Substitutions in a minibinder against Toxin

Target, Toxin (possibly one domain of it): MANYKLTNKAVQDLTNIWDYTFDKWSEDQADKYYNLLLDTCRDIANNPKLGKNYEGVRPDLFGLKTNRHIVFYRKLDDSIVEITRILHDRMDLKNRISE

Starting binder: MSPKERESFDLLMEATGDERLSREVVRRAKARGMVNFLLKILQVAARWDNRLLAKALAEIIMQ

A model of the two together, with the target as the first chain:
């Protein structure tokens, strides 16, 4: 069974993405997109090697891009990943991740 | 209260034990059109017995 945790900041990121998608398109599209992001989180938990190393941003940080967002995570131990941020691919990653 | 709103309330009660908070979170999510999102994240939190995730979502919605 896949095992992942979301930080408070990652939940806030998801909420902001839902709000943006809802305002831009529709409730249906917002629902579909957050499910896609959660599917990505599950995929990472099942195979943490899927993401790229973002060591230039922070040590031990990995990220997997899905559509227009990057799901950032770190490994807590052999069986648990922590989803730390979910940020748009055009954001200033160093600035946003150090927040 | 719709079925999704009721389930969200029940999951918030299980995680927080706070009836007034649980009712207000659901009310705000309904007003914002985000009950489906609220319920989905609460279900993920319940699946993993992650009360901290449910509480964090509640705090975010109360902002």
């Amino acid at each position: 069974m896949a095992n992942y945790k979301l930080t408070n900041k990652a939940v806030q990121d998801l909420t902001n993405i839902w709000d943006y998608t809802f305002d831009k398109w529709s409730e249906d599209q917002a629902d579909k997109y957050y499910n896609l992001l959660l599917d990505t989180c599950r995929d990472i938990a099942n195979n943490p090697k899927l993401g790229k190393n973002y060591e230039g941003v922070r040590p031990d940080l990995f990220g997997l891009k899905t559509n227009r967002h990057i799901v950032f995570y770190r490994k807590l131990d052999d069986s648990i990943v922590e989803i730390t941020r979910i940020l748009h691919d055009r954001m200033d990653l160093k600035n946003r991740i150090s927040e | 209260m719709s079925p999704k709103e009721r389930e969200s309330f029940d999951l918030l009660m299980e995680a927080t034990g706070d009836e007034r908070l649980s009712r207000e979170v659901v009310r705000r999510a309904k007003a914002r059109g985000m009950v489906n999102f609220l319920l989905k994240i609460l279900q993920v939190a319940a699946r993993w017995d992650n009360r901290l995730l449910a509480k964090a979502l509640a705090e975010i919605i109360m902002q």

All structures and binding effects described here are computed predictions rather than measurements.

With W18 of the target written as Trp18 and other residues likewise, the first trial is M34K, and the target is predicted to be engaged far worse than by the starting design. Binder Met34, in helix 3, rests against target Trp18, whereas the lysine variant has no reliable bound model. A charged amine is probably a poor replacement for a nonpolar group against the indole ring. The starting design remains the template, the best design so far.

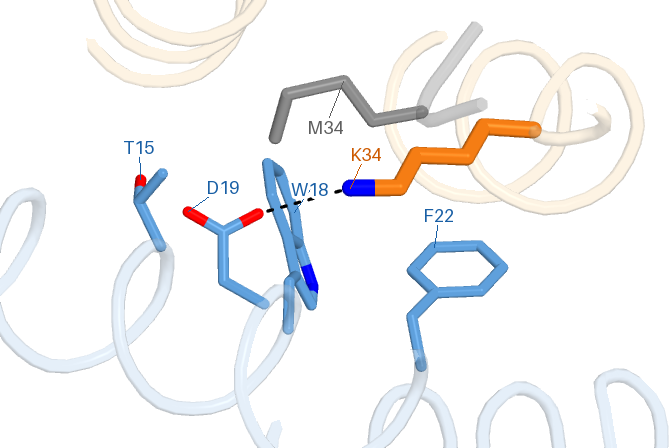
M34K is shown near target Thr15, Trp18, Asp19 and Phe22, with the old side chain in gray, the new one in orange and target residues in blue. Throughout, dashed lines are the polar contacts of just the one model drawn; the text goes by what most predictions agree on, which may be fewer bonds.

The computed verdict on W48A is improved binding. Binder Trp48, in helix 3, lies against Asn3 in a target strand, while alanine makes no persistent target contact. Losing a contact does not explain the gain, although the bulky ring may have hindered the fit. W48A is carried into the template.

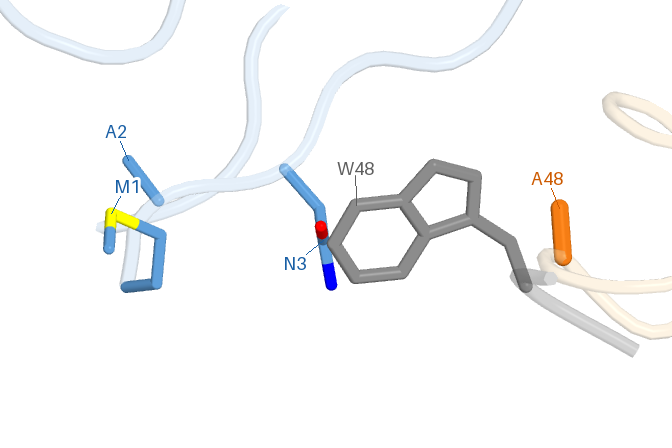
W48A is shown with target Met1, Ala2 and Asn3.

For L53W, the prediction is that binding deteriorates sharply. Binder Leu53, in helix 4, meets target Leu6 and Val11, and the tryptophan variant cannot be placed with confidence. The indole is presumably too large for this space. The template keeps leucine.

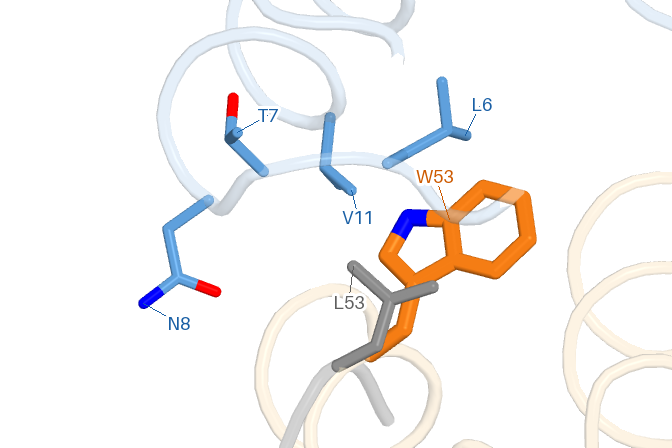
L53W is shown with target Leu6, Thr7, Asn8 and Val11.

Versus the template, the N36H variant is predicted to be the weaker binder. Binder Asn36, in helix 3, forms a hydrogen bond to target Asp31 and a backbone hydrogen bond to target Tyr34. Histidine keeps both, so the contacts do not explain the decline. Asparagine stays.

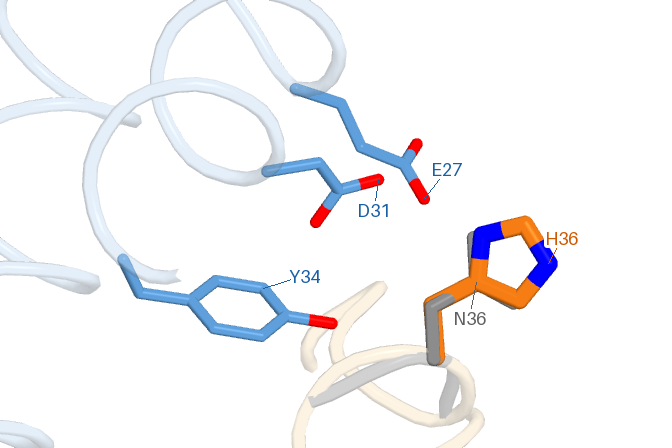
N36H is shown with target Glu27, Asp31 and Tyr34.

If N36L were made, binding would be expected to suffer severely. Leucine cannot reproduce the side-chain hydrogen bond from binder Asn36 to target Asp31, and no dependable complex emerges. Leaving that carboxylate beside a nonpolar group is a likely cost. The template is unchanged.

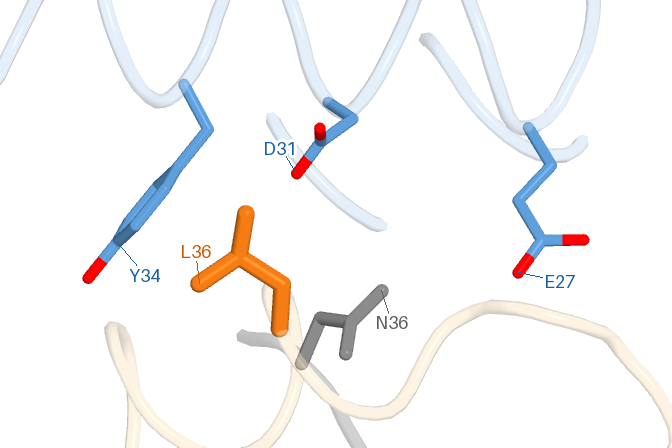
N36L is shown with target Glu27, Asp31 and Tyr34.

With A56N in place, the target is predicted to be engaged worse than by the template. Binder Ala56, in helix 4, sits against target Asn8, and the variant's placement is uncertain. Two asparagines can hydrogen-bond, but there may be room here for little more than a methyl group. Alanine is retained.

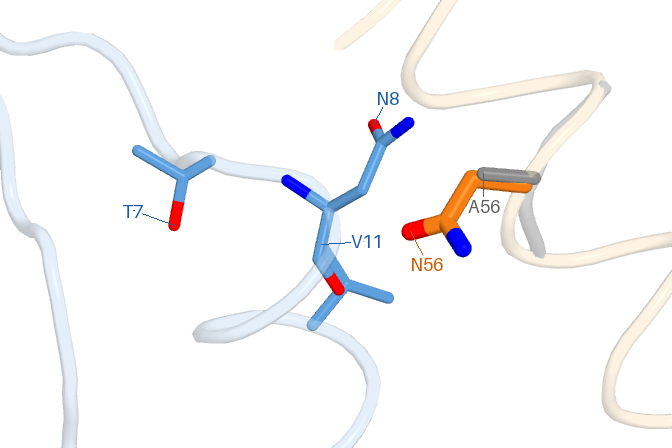
A56N is laid onto the template's pose beside target Thr7, Asn8 and Val11.

The computed verdict on F37I is greatly reduced binding. Binder Phe37, in helix 3, nestles among target Leu14, Thr15, Trp18 and Tyr34, with a backbone hydrogen bond to the last. The variant yields no trustworthy complex. Isoleucine, though hydrophobic, probably cannot fill this pocket as the flat ring does, and it is not adopted.

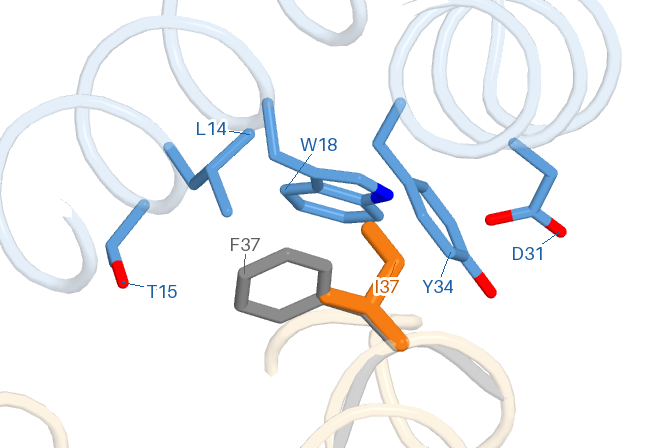
F37I is laid onto the template's pose among target Leu14, Thr15, Trp18, Asp31 and Tyr34.

For M34K, now tried on the template carrying W48A, predicted binding again deteriorates sharply. The contact of binder Met34 with target Trp18 gives way to an unresolved interface. The penalty therefore appears with either residue at binder position 48, and methionine stays.

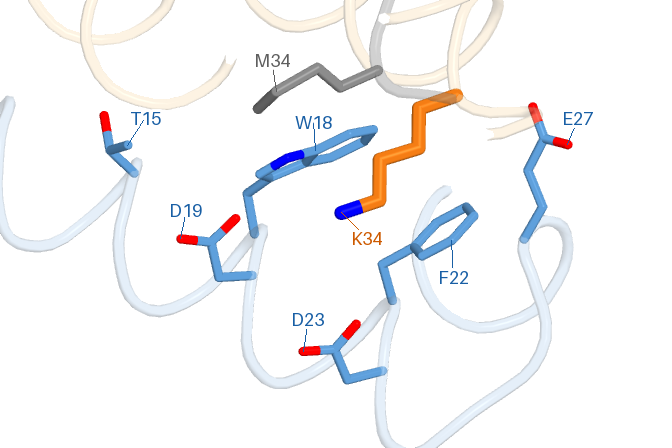
M34K is shown with target Thr15, Trp18, Asp19, Phe22, Asp23 and Glu27.

Versus the template, the L57Y variant is modelled as much the weaker binder. Binder Leu57, in helix 4, makes a hydrophobic contact with target Val11, while the tyrosine variant has no well-defined binding mode. A longer, rigid ring with a polar tip may not fit against this valine. Leucine is kept.

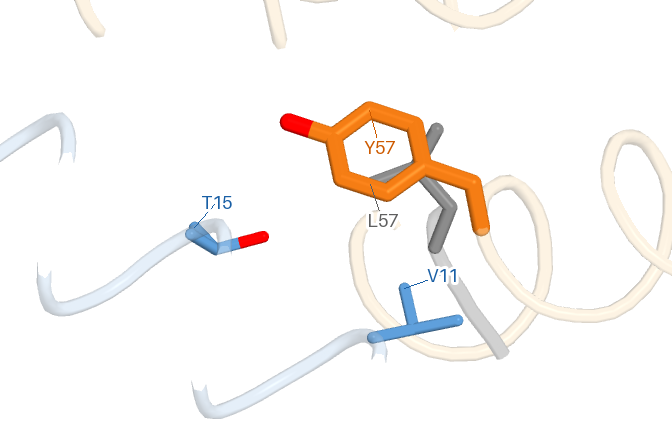
L57Y is shown with target Val11 and Thr15.

If A56I were made, predicted binding would be badly compromised. Binder Ala56 fits against target Asn8, but no reliable complex is obtained with isoleucine. Both a polar and a nonpolar enlargement fare worse than alanine, which suggests that size is the constraint. The template stands.

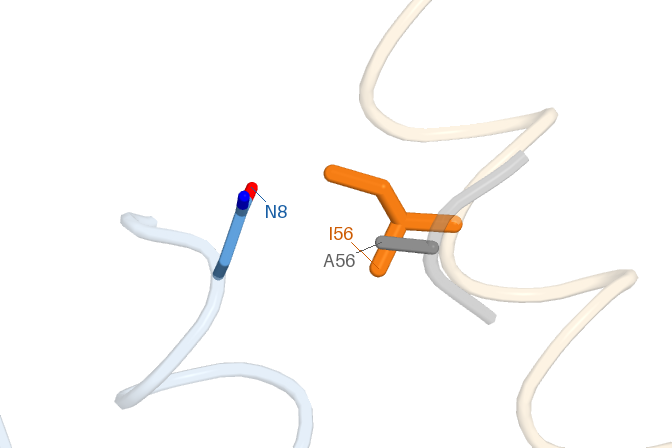
A56I is shown with target Asn8.

With V44R in place, modelled engagement of the target is far worse than with the template. Binder Val44, in helix 3, only grazes target Tyr4 and Leu6, yet the arginine variant cannot be positioned reliably. A long, charged side chain probably suits this hydrophobic patch poorly. Valine remains.

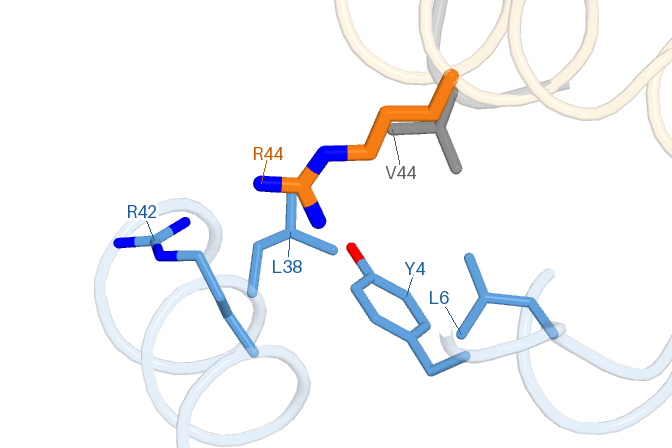
V44R is laid onto the template's pose near target Tyr4, Leu6, Leu38 and Arg42.

The computed verdict on M34V is greatly reduced binding. Binder Met34 reaches target Trp18, whereas the valine variant lacks a convincing bound arrangement. Taken with M34K, this suggests that the position needs length as well as nonpolar character. The template keeps methionine.

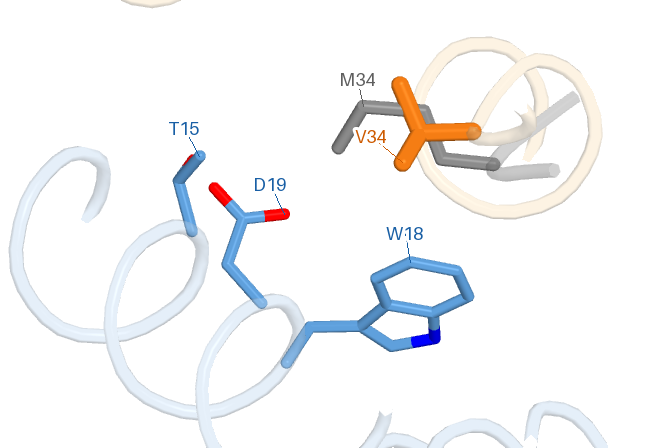
M34V is shown with target Thr15, Trp18 and Asp19.

For N36I, the prediction is that binding deteriorates steeply. Binder Asn36 hydrogen-bonds to target Asp31 and Tyr34, and the variant's interface is undefined. Like leucine, isoleucine offers the carboxylate no side-chain donor, which may account for their similar outcomes. The substitution is dropped.

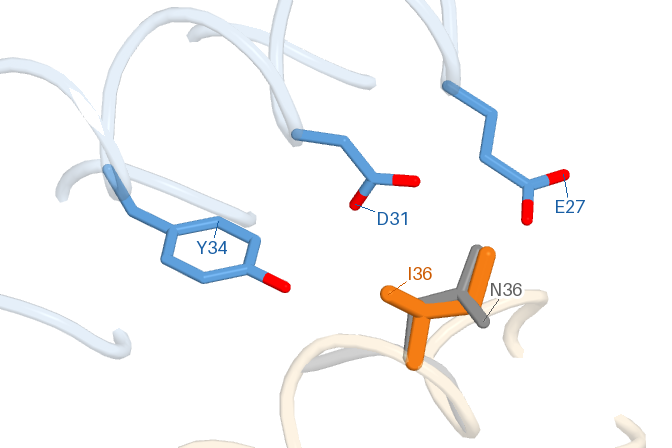
N36I is laid onto the template's pose beside target Glu27, Asp31 and Tyr34.

Versus the template, the I41V variant is expected to be a far weaker binder. Binder Ile41, in helix 3, leans on target Leu38, and the shortened variant gives no dependable complex. Removing a single methylene group may loosen the hydrophobic packing here. Isoleucine is retained.

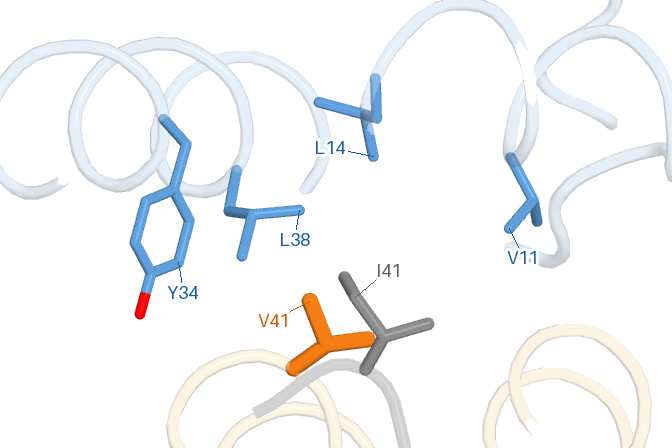
I41V is shown with target Val11, Leu14, Tyr34 and Leu38.

If K40L were made, binding would be expected to weaken greatly. Binder Lys40, in helix 3, lies along target Tyr34 and Leu38, while the leucine variant has no secure placement. Although these neighbours are hydrophobic, branched leucine may crowd a space that flexible lysine can bend out of. The template is unchanged.

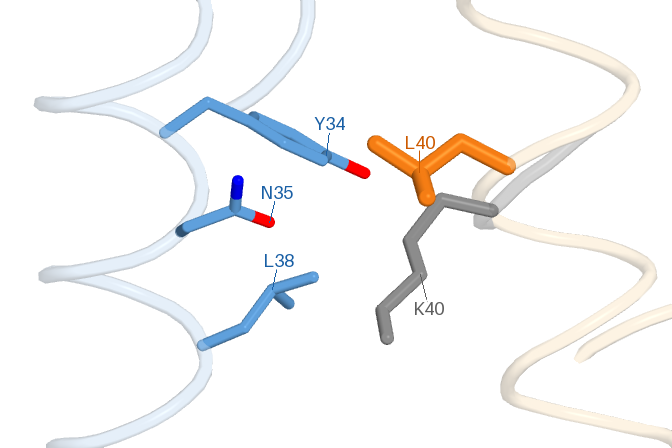
K40L is shown with target Tyr34, Asn35 and Leu38.

With N36S in place, the target is predicted to be engaged far worse than by the template. The hydrogen bonds from binder Asn36 to target Asp31 and Tyr34 give way to an uncertain complex. Serine is polar but probably too short to reach the carboxylate, as asparagine and histidine do. Asparagine stays.

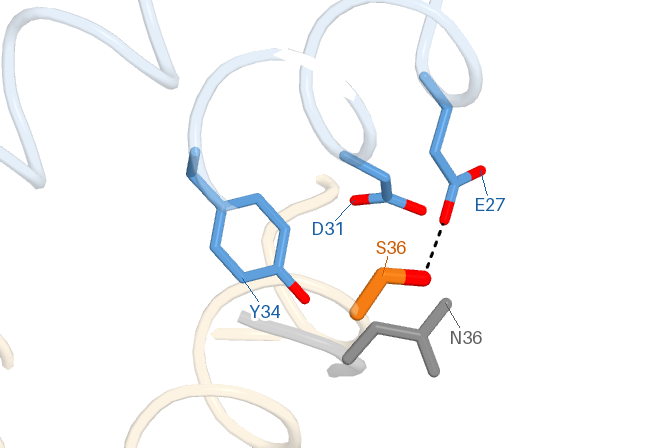
N36S is shown with target Glu27, Asp31 and Tyr34.

The computed verdict on K40G is greatly improved binding. Where binder Lys40 lies against target Tyr34 and Leu38, glycine only brushes Tyr34, and binder Phe37 loses its backbone hydrogen bond to that tyrosine. These losses do not explain the gain, but together with K40L the result suggests that bulk here obstructs the fit. K40G joins W48A in the template.

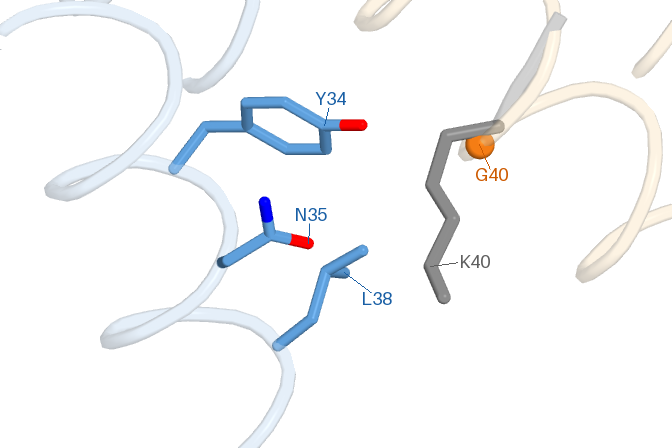
K40G is shown with target Tyr34, Asn35 and Leu38.

For L53G, the prediction is that binding improves greatly. Binder Leu53 contacts target Leu6 and Val11, whereas glycine merely skims target Asn8 and Val11. Elsewhere, binder Arg47 gains a backbone hydrogen bond to target Asn3, and binder Ala48 and Asn50 come to rest on target Lys5. Removing the side chain plausibly lets this region settle against the target strand, consistent with the opposite effect of L53W. L53G is carried forward.

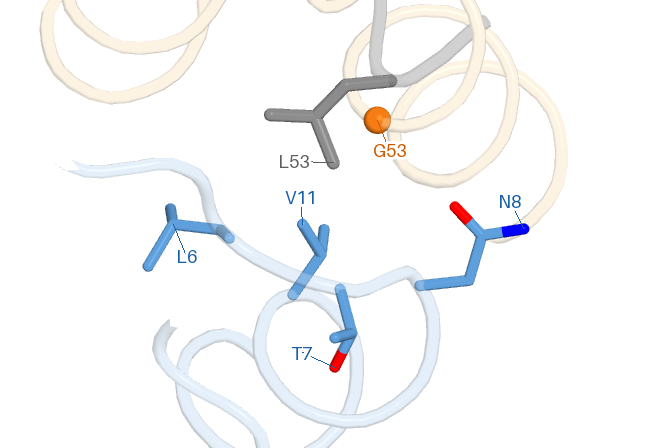
L53G is shown with target Leu6, Thr7, Asn8 and Val11.

The best design overall combines K40G, W48A and L53G. Its interface is modelled with confidence, and it is predicted to bind far better than the starting design.

Final binder: MSPKERESFDLLMEATGDERLSREVVRRAKARGMVNFLLGILQVAARADNRLGAKALAEIIMQ

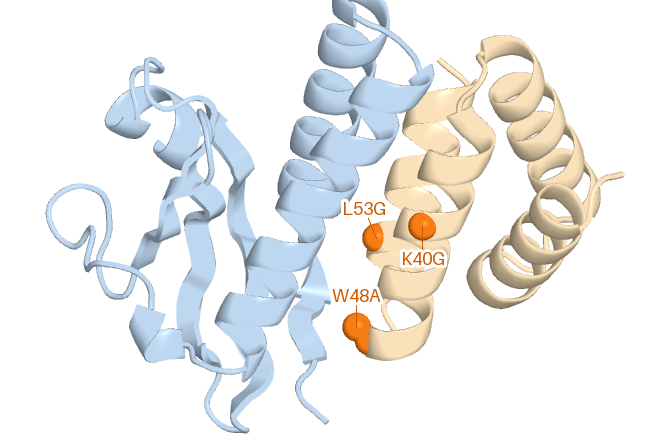
The whole final complex is shown with the target in pale blue, the binder in pale orange and the substituted positions K40G, W48A and L53G as orange spheres.

Against this target, the predictions favor a hydrophobic face on binder helix 3. It needs aromatic Phe37 among target Leu14, Thr15, Trp18 and Tyr34, long nonpolar Met34 on target Trp18, Ile41 on target Tyr34 and Leu38, and compact Val44 on target Tyr4 and Leu6. Binder position 36 prefers a hydrogen-bond donor that reaches target Asp31, with asparagine the best of those tried. On binder helix 4, small Ala56 suits target Asn8 and aliphatic Leu57 suits target Val11. Other contacts are present but untested, including the salt bridge from binder Arg32 to target Asp19, the packing of binder Ile60 on target Val11, Gln12 and Thr15, and the hydrogen bond from binder Asn50 to the backbone of target Leu6.

The predictions also favor minimal bulk around this face, with glycine at binder positions 40 and 53 and alanine at 48. They disfavor positive charge at 34 or 44, shorter side chains at 34, 37 or 41, nonpolar or short residues at 36, leucine at 40, and larger residues at 53, 56 or 57.